Interviewer: How does a small helical binder cover exposed hydrophobic side chains while accommodating the polar groups among them? That is the problem at this site on CheW from Synechococcus elongatus.

The target sequence: MADPISTEPQSQGDPYLAFQVSKGEIFAFAATSVREVILQPADSITPMPNVAKQVLGMFNLRGRVIWVGDLAQLLGLPSQFRSDRPEVPLLAIEHGNVLMAVMIDQLGGMVWLNRQELQPISGPAKLQTFCRGERPATETGRAIRVLDPTVILNPQHWSL

The starting minibinder, our first template: MKKEEKKEERELKREKKIIEKLKQLLKNPVNSSFNIYLLKGIIDFSPEFKKIYKKNKEARELKKKIEKLFEKLEKEKK

Predicted starting complex, target first:
């Protein structure tokens, strides 16, 4: 019973897009939550009058104006945003009928993870709030913290 | 003198662009409740937006529209 069928759930997992936030903290979203990856100059983000520091502004995604948030600031990590950056990686993330862009530090690659095998995340309350769990560090790989798009896309975290 | 006029023109253009972007955000049929909640926070608490709607009639109309939409959302939650 623990034979070839046991490898299919582990080997098939679900795809996640991994990326770096701040100085090398590795996070991931389920690929199904990432509508698209966008590289934009920092000055293509229109600053808006707001009070939440983690809101960078808005930009036009193919005729639709959407919010842009700084994921590092949301998570309580040092921001890497500078207005003079020639390219800023954005992830257009979607859950339900909410679509928003978040700035990350650096794109990683696709990884295959089993959601049921994710471990509890430790650390500051903000990481615990926004993360679903983590794949622990291995001998050859760093820990990957899996974000929860339903929590990220709640407006209470982007307003006062 | 001419420097002051150029600075005032840039500031006016920036404020107009902000108002247009907020209008476009309100037209987005996806995210409508998300947008209204964030916009309510802006009109209530942003010092920059308060300066804008004190001197701009279109911004005051936009503020009223956002307030009405927010009230409608709060009723629908009941």
């Amino acid at each position: 019973m623990a034979d070839p069928i046991s490898t299919e759930p582990q080997s098939q997992g679900d795809p996640y897009l991994a990326f770096q936030v701040s100085k090398g903290e590795i996070f991931a979203f389920a690929a199904t939550s990432v509508r698209e990856v966008i590289l934009q100059p920092a000055d293509s983000i229109t600053p808006m009058p707001n009070v939440a520091k983690q809101v960078l502004g808005m930009f036009n995604l193919r005729g639709r104006v959407i919010w842009v948030g700084d994921l590092a600031q949301l998570l309580g990590l040092p921001s890497q945003f500078r207005s003079d950056r020639p390219e800023v990686p954005l992830l257009a993330i979607e859950h339900g009928n909410v679509l928003m862009a978040v700035m990350i530090d650096q794109l990683g690659g696709m990884v295959w993870l089993n959601r049921q095998e994710l471990q509890p995340i430790s650390g500051p309350a903000k990481l615990q709030t926004f993360c679903r769990g983590e794949r622990p560090a291995t001998e050859t790989g760093r820990a990957i913290r899996v974000l929860d798009p339903t929590v990220i896309l709640n407006p209470q975290h982007w307003s006062l | 003198m001419k420097k002051e006029e150029k600075k005032e023109e840039r500031e006016l253009k920036r404020e107009k662009k902000i108002i247009e972007k907020l209008k476009q955000l309100l037209k987005n049929p996806v995210n409508s409740s998300f947008n209204i909640y964030l916009l309510k926070g802006i009109i209530d608490f942003s010092p920059e937006f308060k300066k804008i709607y004190k001197k701009n009639k279109e911004a005051r109309e936009l503020k009223k529209k956002i307030e009405k939409l927010f009230e409608k959302l709060e009723k629908e939650k009941k």

Designer: The site spans strands, loops and helical segments, mixing methionines, prolines and tryptophans with asparagines and an arginine. Plausible as they may be, the structures and binding effects here are all computed, not measured.

Interviewer: The first round changes the binder's lysine 40 to proline, in helix 2. What happens?

Designer: It is predicted to diminish binding sharply. Lys40 has no lasting contact with the target, yet the variant cannot be placed reliably. Proline lacks a backbone amide hydrogen, so it probably disrupts the helix here.

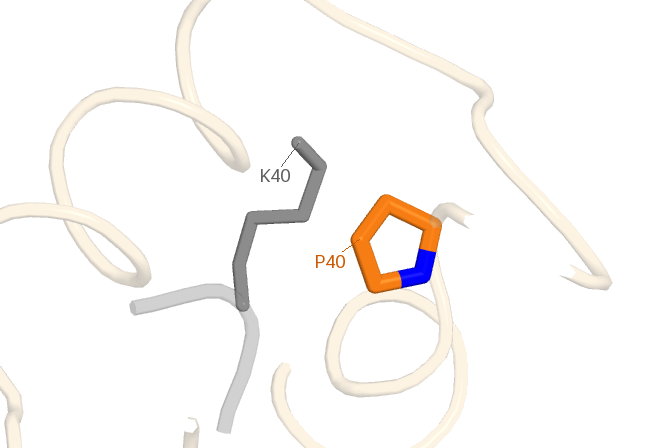
Lysine 40 to proline, overlaid on the template's pose, with the old side chain gray, the new one orange and no target residue (blue in other close-ups) near enough to draw. In every panel, a dashed line is a polar contact in that particular model; the text follows the consensus of the predictions, so the two can differ.

Interviewer: What about leucine 22 to methionine and leucine 25 to alanine in helix 1, with tyrosine 37 to isoleucine in helix 2?

Designer: Together they are predicted to boost binding greatly, and this becomes the template. Leu22 lies against target Met48, which Met22 only grazes. Leu25 covers target Met58, Val65 and Trp67, whereas Ala25 just brushes Met58. Ile37 keeps the tyrosine's contact with target Pro155. Thinner contacts don't explain the gain, and no single substitution can take the credit.

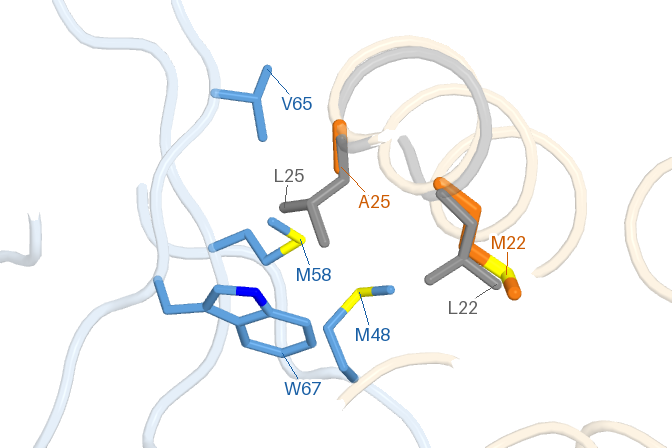
Leucine 25 to alanine and leucine 22 to methionine, with target Met48, Met58, Val65 and Trp67.

Interviewer: Next, asparagine 31 to aspartate in the loop before helix 2, with isoleucine 42 to proline and phenylalanine 45 to arginine within that helix?

Designer: The prediction is greatly diminished binding, with no dependable placement. In the template, Asn31 hydrogen-bonds to the backbones of target Asn97 and Leu99, Ile42 covers target Met48, Pro49 and Val51, and Phe45 meets target Leu160. Either the helical proline or the new charges could be responsible.

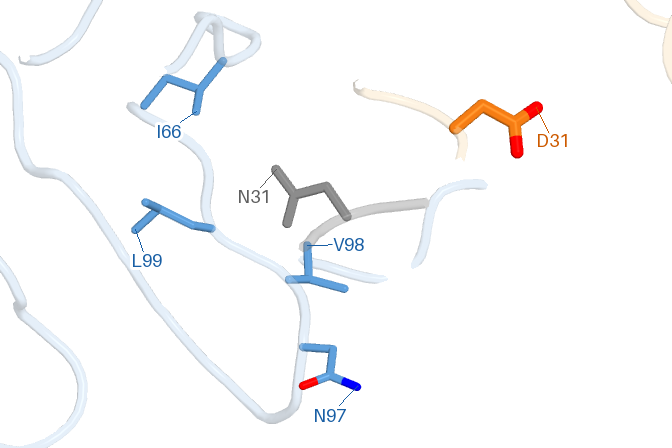
Asparagine 31 to aspartate, overlaid on the template's pose, with target Asn97, Val98 and Leu99.

Interviewer: And isoleucine 18 to methionine in helix 1, leucine 39 to arginine in helix 2, and serine 46 to alanine just beyond it?

Designer: These too are predicted to diminish binding severely, leaving the binder's position uncertain. Ile18 and Ser46 both meet target Pro49, and Leu39 rests on target Trp67. Putting a charge into that hydrophobic contact is one possible cause.

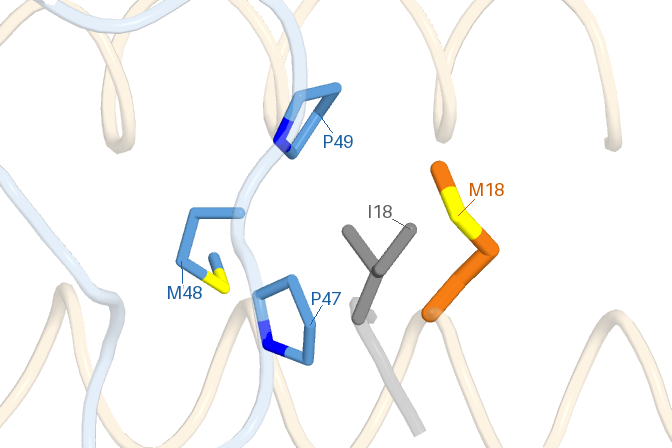
Isoleucine 18 to methionine, overlaid on the template's pose, with target Pro47, Met48 and Pro49.

Interviewer: How does asparagine 28 to aspartate fare, in the loop after helix 1?

Designer: It is predicted to boost binding and joins the template. Asn28 only skims target Arg64 and Val65, while Asp28 forms a salt bridge with Arg64. The side chains are nearly the same shape, so the added negative charge is the likely reason.

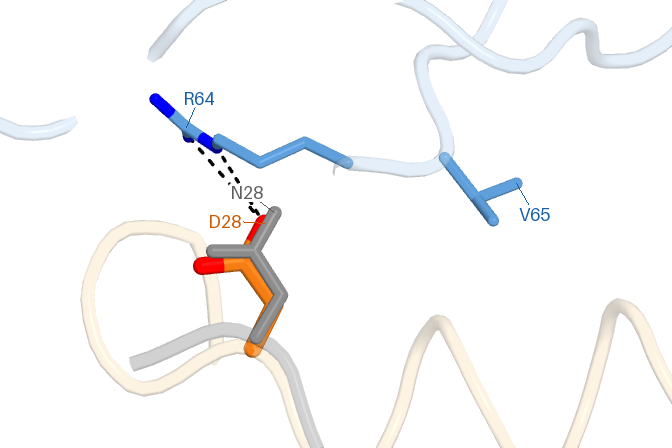
Asparagine 28 to aspartate, with target Arg64 and Val65.

Interviewer: What of phenylalanine 34 to methionine, early in helix 2?

Designer: That is predicted to diminish binding. The binder's ring reaches target Trp67, Val98, Met100, Pro155 and Trp158, while methionine meets only Leu153 and Pro155. In this setting, the flexible chain seems to fill the hydrophobic patch less well.

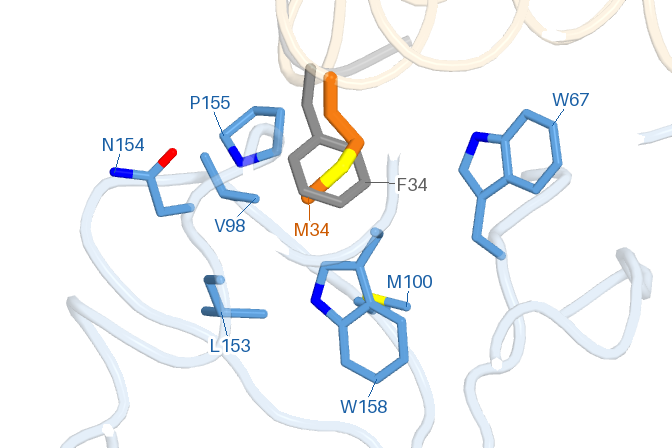
Phenylalanine 34 to methionine, with target Trp67, Met100, Leu153, Pro155 and Trp158.

Interviewer: Now isoleucine 18 to histidine, asparagine 31 to glutamine and serine 46 to glutamate?

Designer: Predicted binding diminishes steeply. His18 adds a hydrogen bond to the backbone of target Pro47, but the binder's Arg14 loses its own bond there. Gln31 keeps the bond to target Leu99. Glu46 gives up the serine's hydrogen bond to the backbone of target Pro49 and finds no stable partner. A new hydrogen bond may achieve little when existing ones are lost.

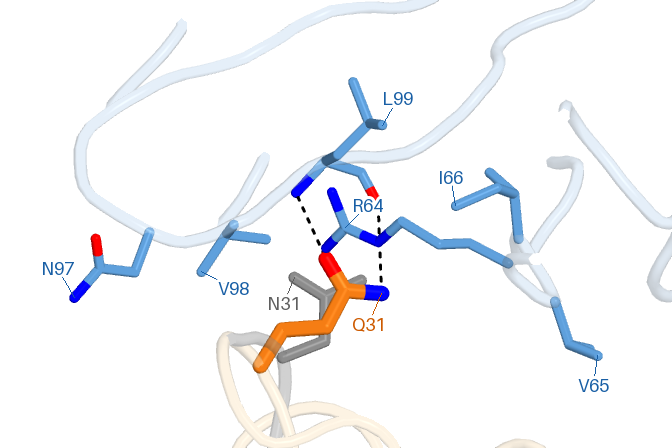
Asparagine 31 to glutamine, with target Asn97, Val98 and Leu99.

Interviewer: And serine 33 to glutamate, at the start of helix 2?

Designer: Binding is predicted to stay about the same, so the template keeps serine. Neither side chain engages the target consistently, which presumably leaves room for a charge.

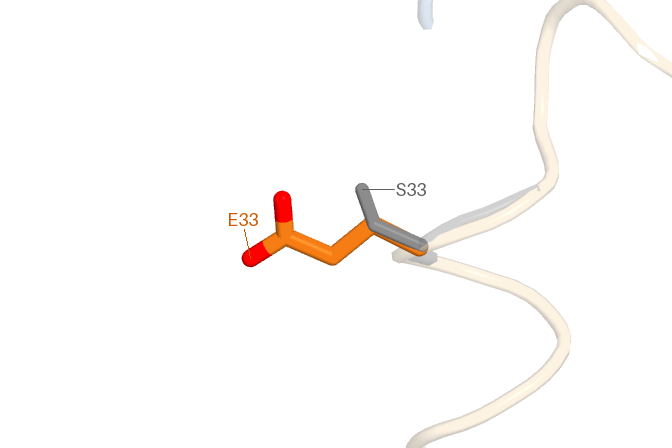
Serine 33 to glutamate, with no target residue near enough to draw.

Interviewer: Suppose we combine leucine 38 to methionine and isoleucine 42 to methionine, both in helix 2, with serine 46 to glutamine?

Designer: That combination is predicted to diminish binding heavily. Met38 keeps target Trp67 and Trp158 but trades Pro155 for Ser159. Met42 keeps target Pro49 and exchanges Asn50 for Met48 and Val51. Gln46 meets target Asn50 without the serine's bond to Pro49, and binder Arg14 again lets go of Pro47. Those lost bonds may outweigh the new hydrophobic contacts.

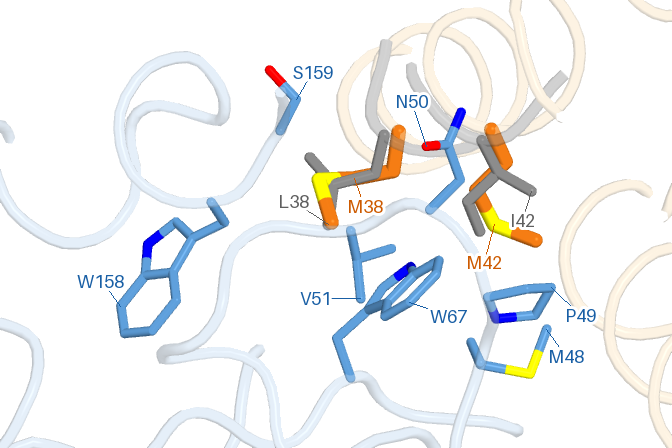
Leucine 38 to methionine and isoleucine 42 to methionine, with target Met48, Pro49, Trp67 and Trp158.

Interviewer: What does phenylalanine 45 to threonine do?

Designer: It leaves predicted binding essentially unchanged and is not carried forward. Phe45 leans on target Leu160, while Thr45 makes only glancing contact with Val51 and Leu160. The ring apparently contributes little.

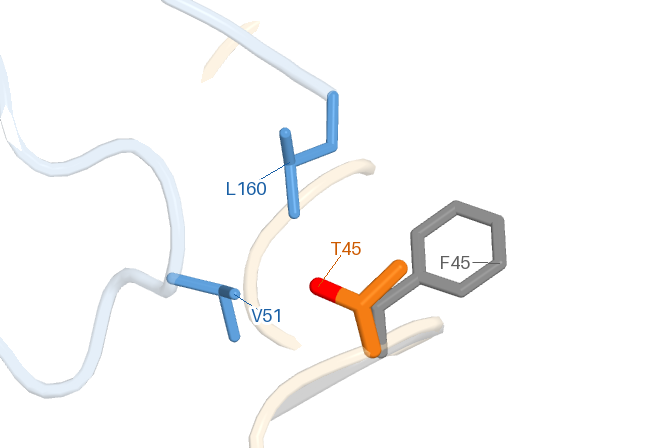
Phenylalanine 45 to threonine, with target Val51 and Leu160.

Interviewer: Then glutamine 24 to methionine in helix 1, with isoleucine 37 to methionine and serine 46 to glycine?

Designer: This set is predicted to diminish binding. The methionines retain their predecessors' partners, target Val65 and Pro155 respectively. Gly46 loses the bond to target Pro49, and binder Arg14 loses Pro47. Binder Lys21 gains target Met58 and Phe59, but that seems insufficient compensation.

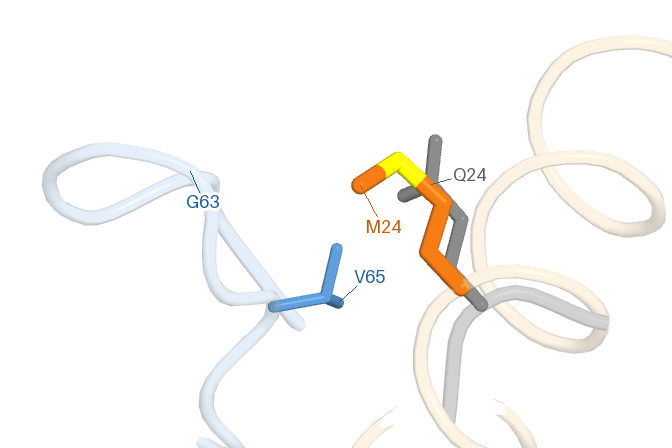
Glutamine 24 to methionine, with target Gly63 and Val65.

Interviewer: How about isoleucine 18 to methionine and alanine 25 to serine, with glutamate 48 to arginine in helix 3?

Designer: A large drop in binding is predicted. Met18 adds target Met48 to its Pro49 contact, Ser25 settles against target Val65, and Arg48 swaps contact with target Pro49 for a backbone hydrogen bond to Asn50. Apart from binder Arg14 leaving target Pro47, the contacts offer little explanation.

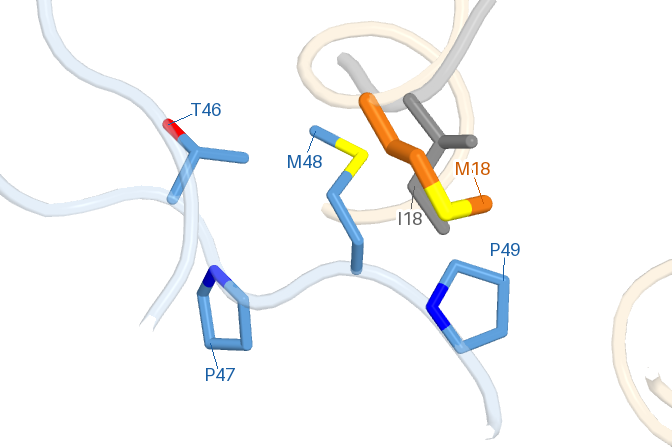
Isoleucine 18 to methionine, with target Pro47, Met48 and Pro49.

Interviewer: And phenylalanine 34 to leucine, leucine 39 to valine and glutamate 48 to serine?

Designer: They are predicted to diminish binding substantially. Leu34 keeps target Trp67 and Pro155 but loses Val98, Met100 and Trp158. Val39 scarcely reaches Trp67, Ser48 scarcely reaches target Pro49, and binder Arg14 loses its bond to Pro47. Each replacement is smaller, so the interface is probably underfilled.

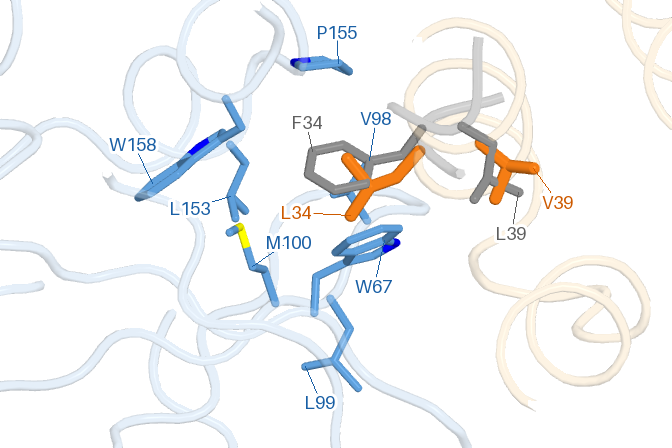
Phenylalanine 34 to leucine and leucine 39 to valine, with target Trp67, Met100, Pro155 and Trp158.

Interviewer: What happens with valine 30 to glycine in the loop, plus phenylalanine 34 to methionine and glycine 41 to proline in helix 2?

Designer: The trio is predicted to boost binding and becomes the template. Val30 rests on target Asn97, whereas Gly30 passes lightly by Arg64, Asn97 and Val98. Met34 covers less than the ring did, but reaches target Leu153, Pro155 and Trp158. Pro41 brushes target Asn50 and Leu160, where glycine had no regular contact, and binder Lys21 gains a hydrogen bond to target Thr46. Since Met34 alone is unfavorable, the glycine, the proline or both may reseat the helix to suit it.

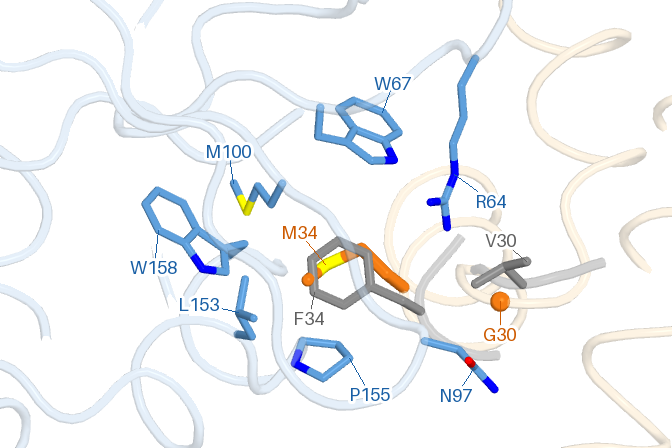
Phenylalanine 34 to methionine and valine 30 to glycine, with target Asn97, Leu153, Pro155 and Trp158.

Interviewer: And aspartate 28 to tyrosine?

Designer: That substitution is predicted to diminish binding. Tyr28 still lies along target Arg64 but cannot form the salt bridge, and hydrophobic contacts gained elsewhere don't make up the difference. As with asparagine, a neutral side chain does less well, which points to the charge.

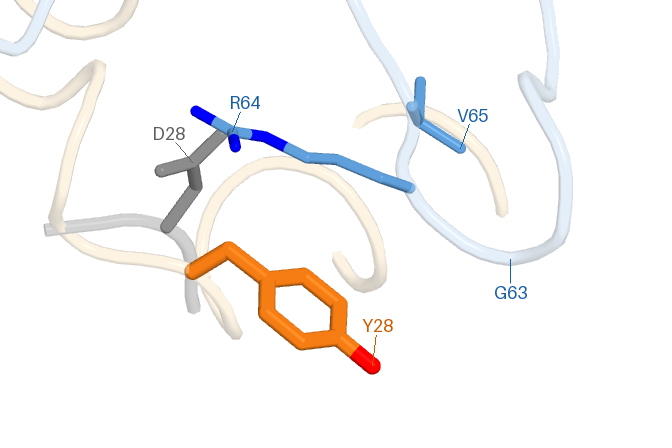
Aspartate 28 to tyrosine, with target Arg64 and Val65.

Interviewer: What about phenylalanine 45 to isoleucine?

Designer: No appreciable change in binding is predicted, so phenylalanine stays. Ile45 sits more firmly against target Asn50, while binder Ile18 loses target Met48. Like the threonine result, this suggests a tolerant position.

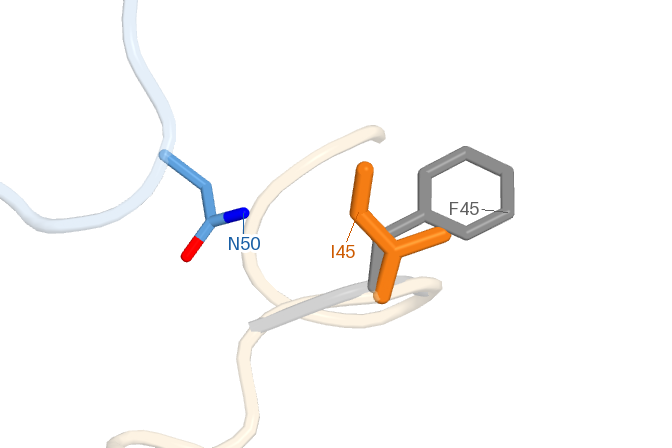
Phenylalanine 45 to isoleucine, with target Asn50.

Interviewer: Which design comes out best overall?

Designer: The template carrying Met22, Ala25, Asp28, Gly30, Met34, Ile37 and Pro41. It is predicted to bind far better than the start, with a confidently modelled interface.

Its sequence: MKKEEKKEERELKREKKIIEKMKQALKDPGNSSMNIILLKPIIDFSPEFKKIYKKNKEARELKKKIEKLFEKLEKEKK

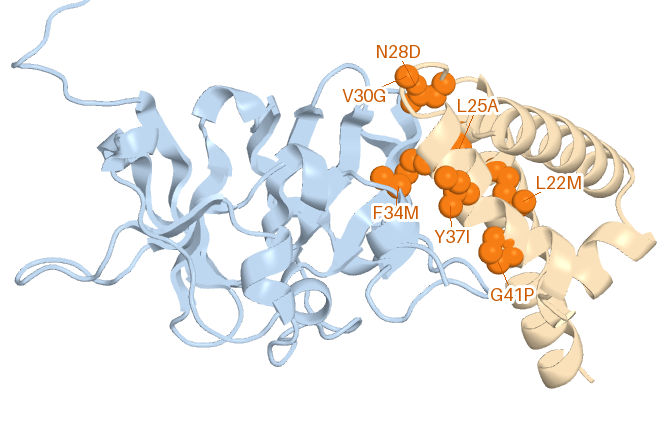
The final complex, with the target pale blue, the binder pale orange and side chains that differ from the start as orange spheres.

Interviewer: So what does this target want from a binder?

Designer: The predictions favor a hydrophobic face on helix 2: binder positions 34, 37, 38 and 39 over the patch containing target Trp67, Pro155 and Trp158, with Ile42 joining helix 1's Ile18 over target Met48 and Pro49. Position 34 prefers phenylalanine to methionine unless Gly30 and Pro41 come with it. Small Ala25 is favored in the company of Met22 and Ile37.

Around that core, they favor a negative charge at 28 facing target Arg64, the clearest isolated gain. The best design also retains hydrogen bonds from binder Arg14, Lys21, Asn31 and Asn35 to target Pro47, Thr46, Leu99 and Trp67, respectively. Positions 33 and 45 allow some variety.

They disfavor proline at 40, though 41 can accept one. Combinations that put proline at 42, shrink or charge Leu39, or replace Ile18 or Ser46 are also best avoided, although those substitutions are never judged alone.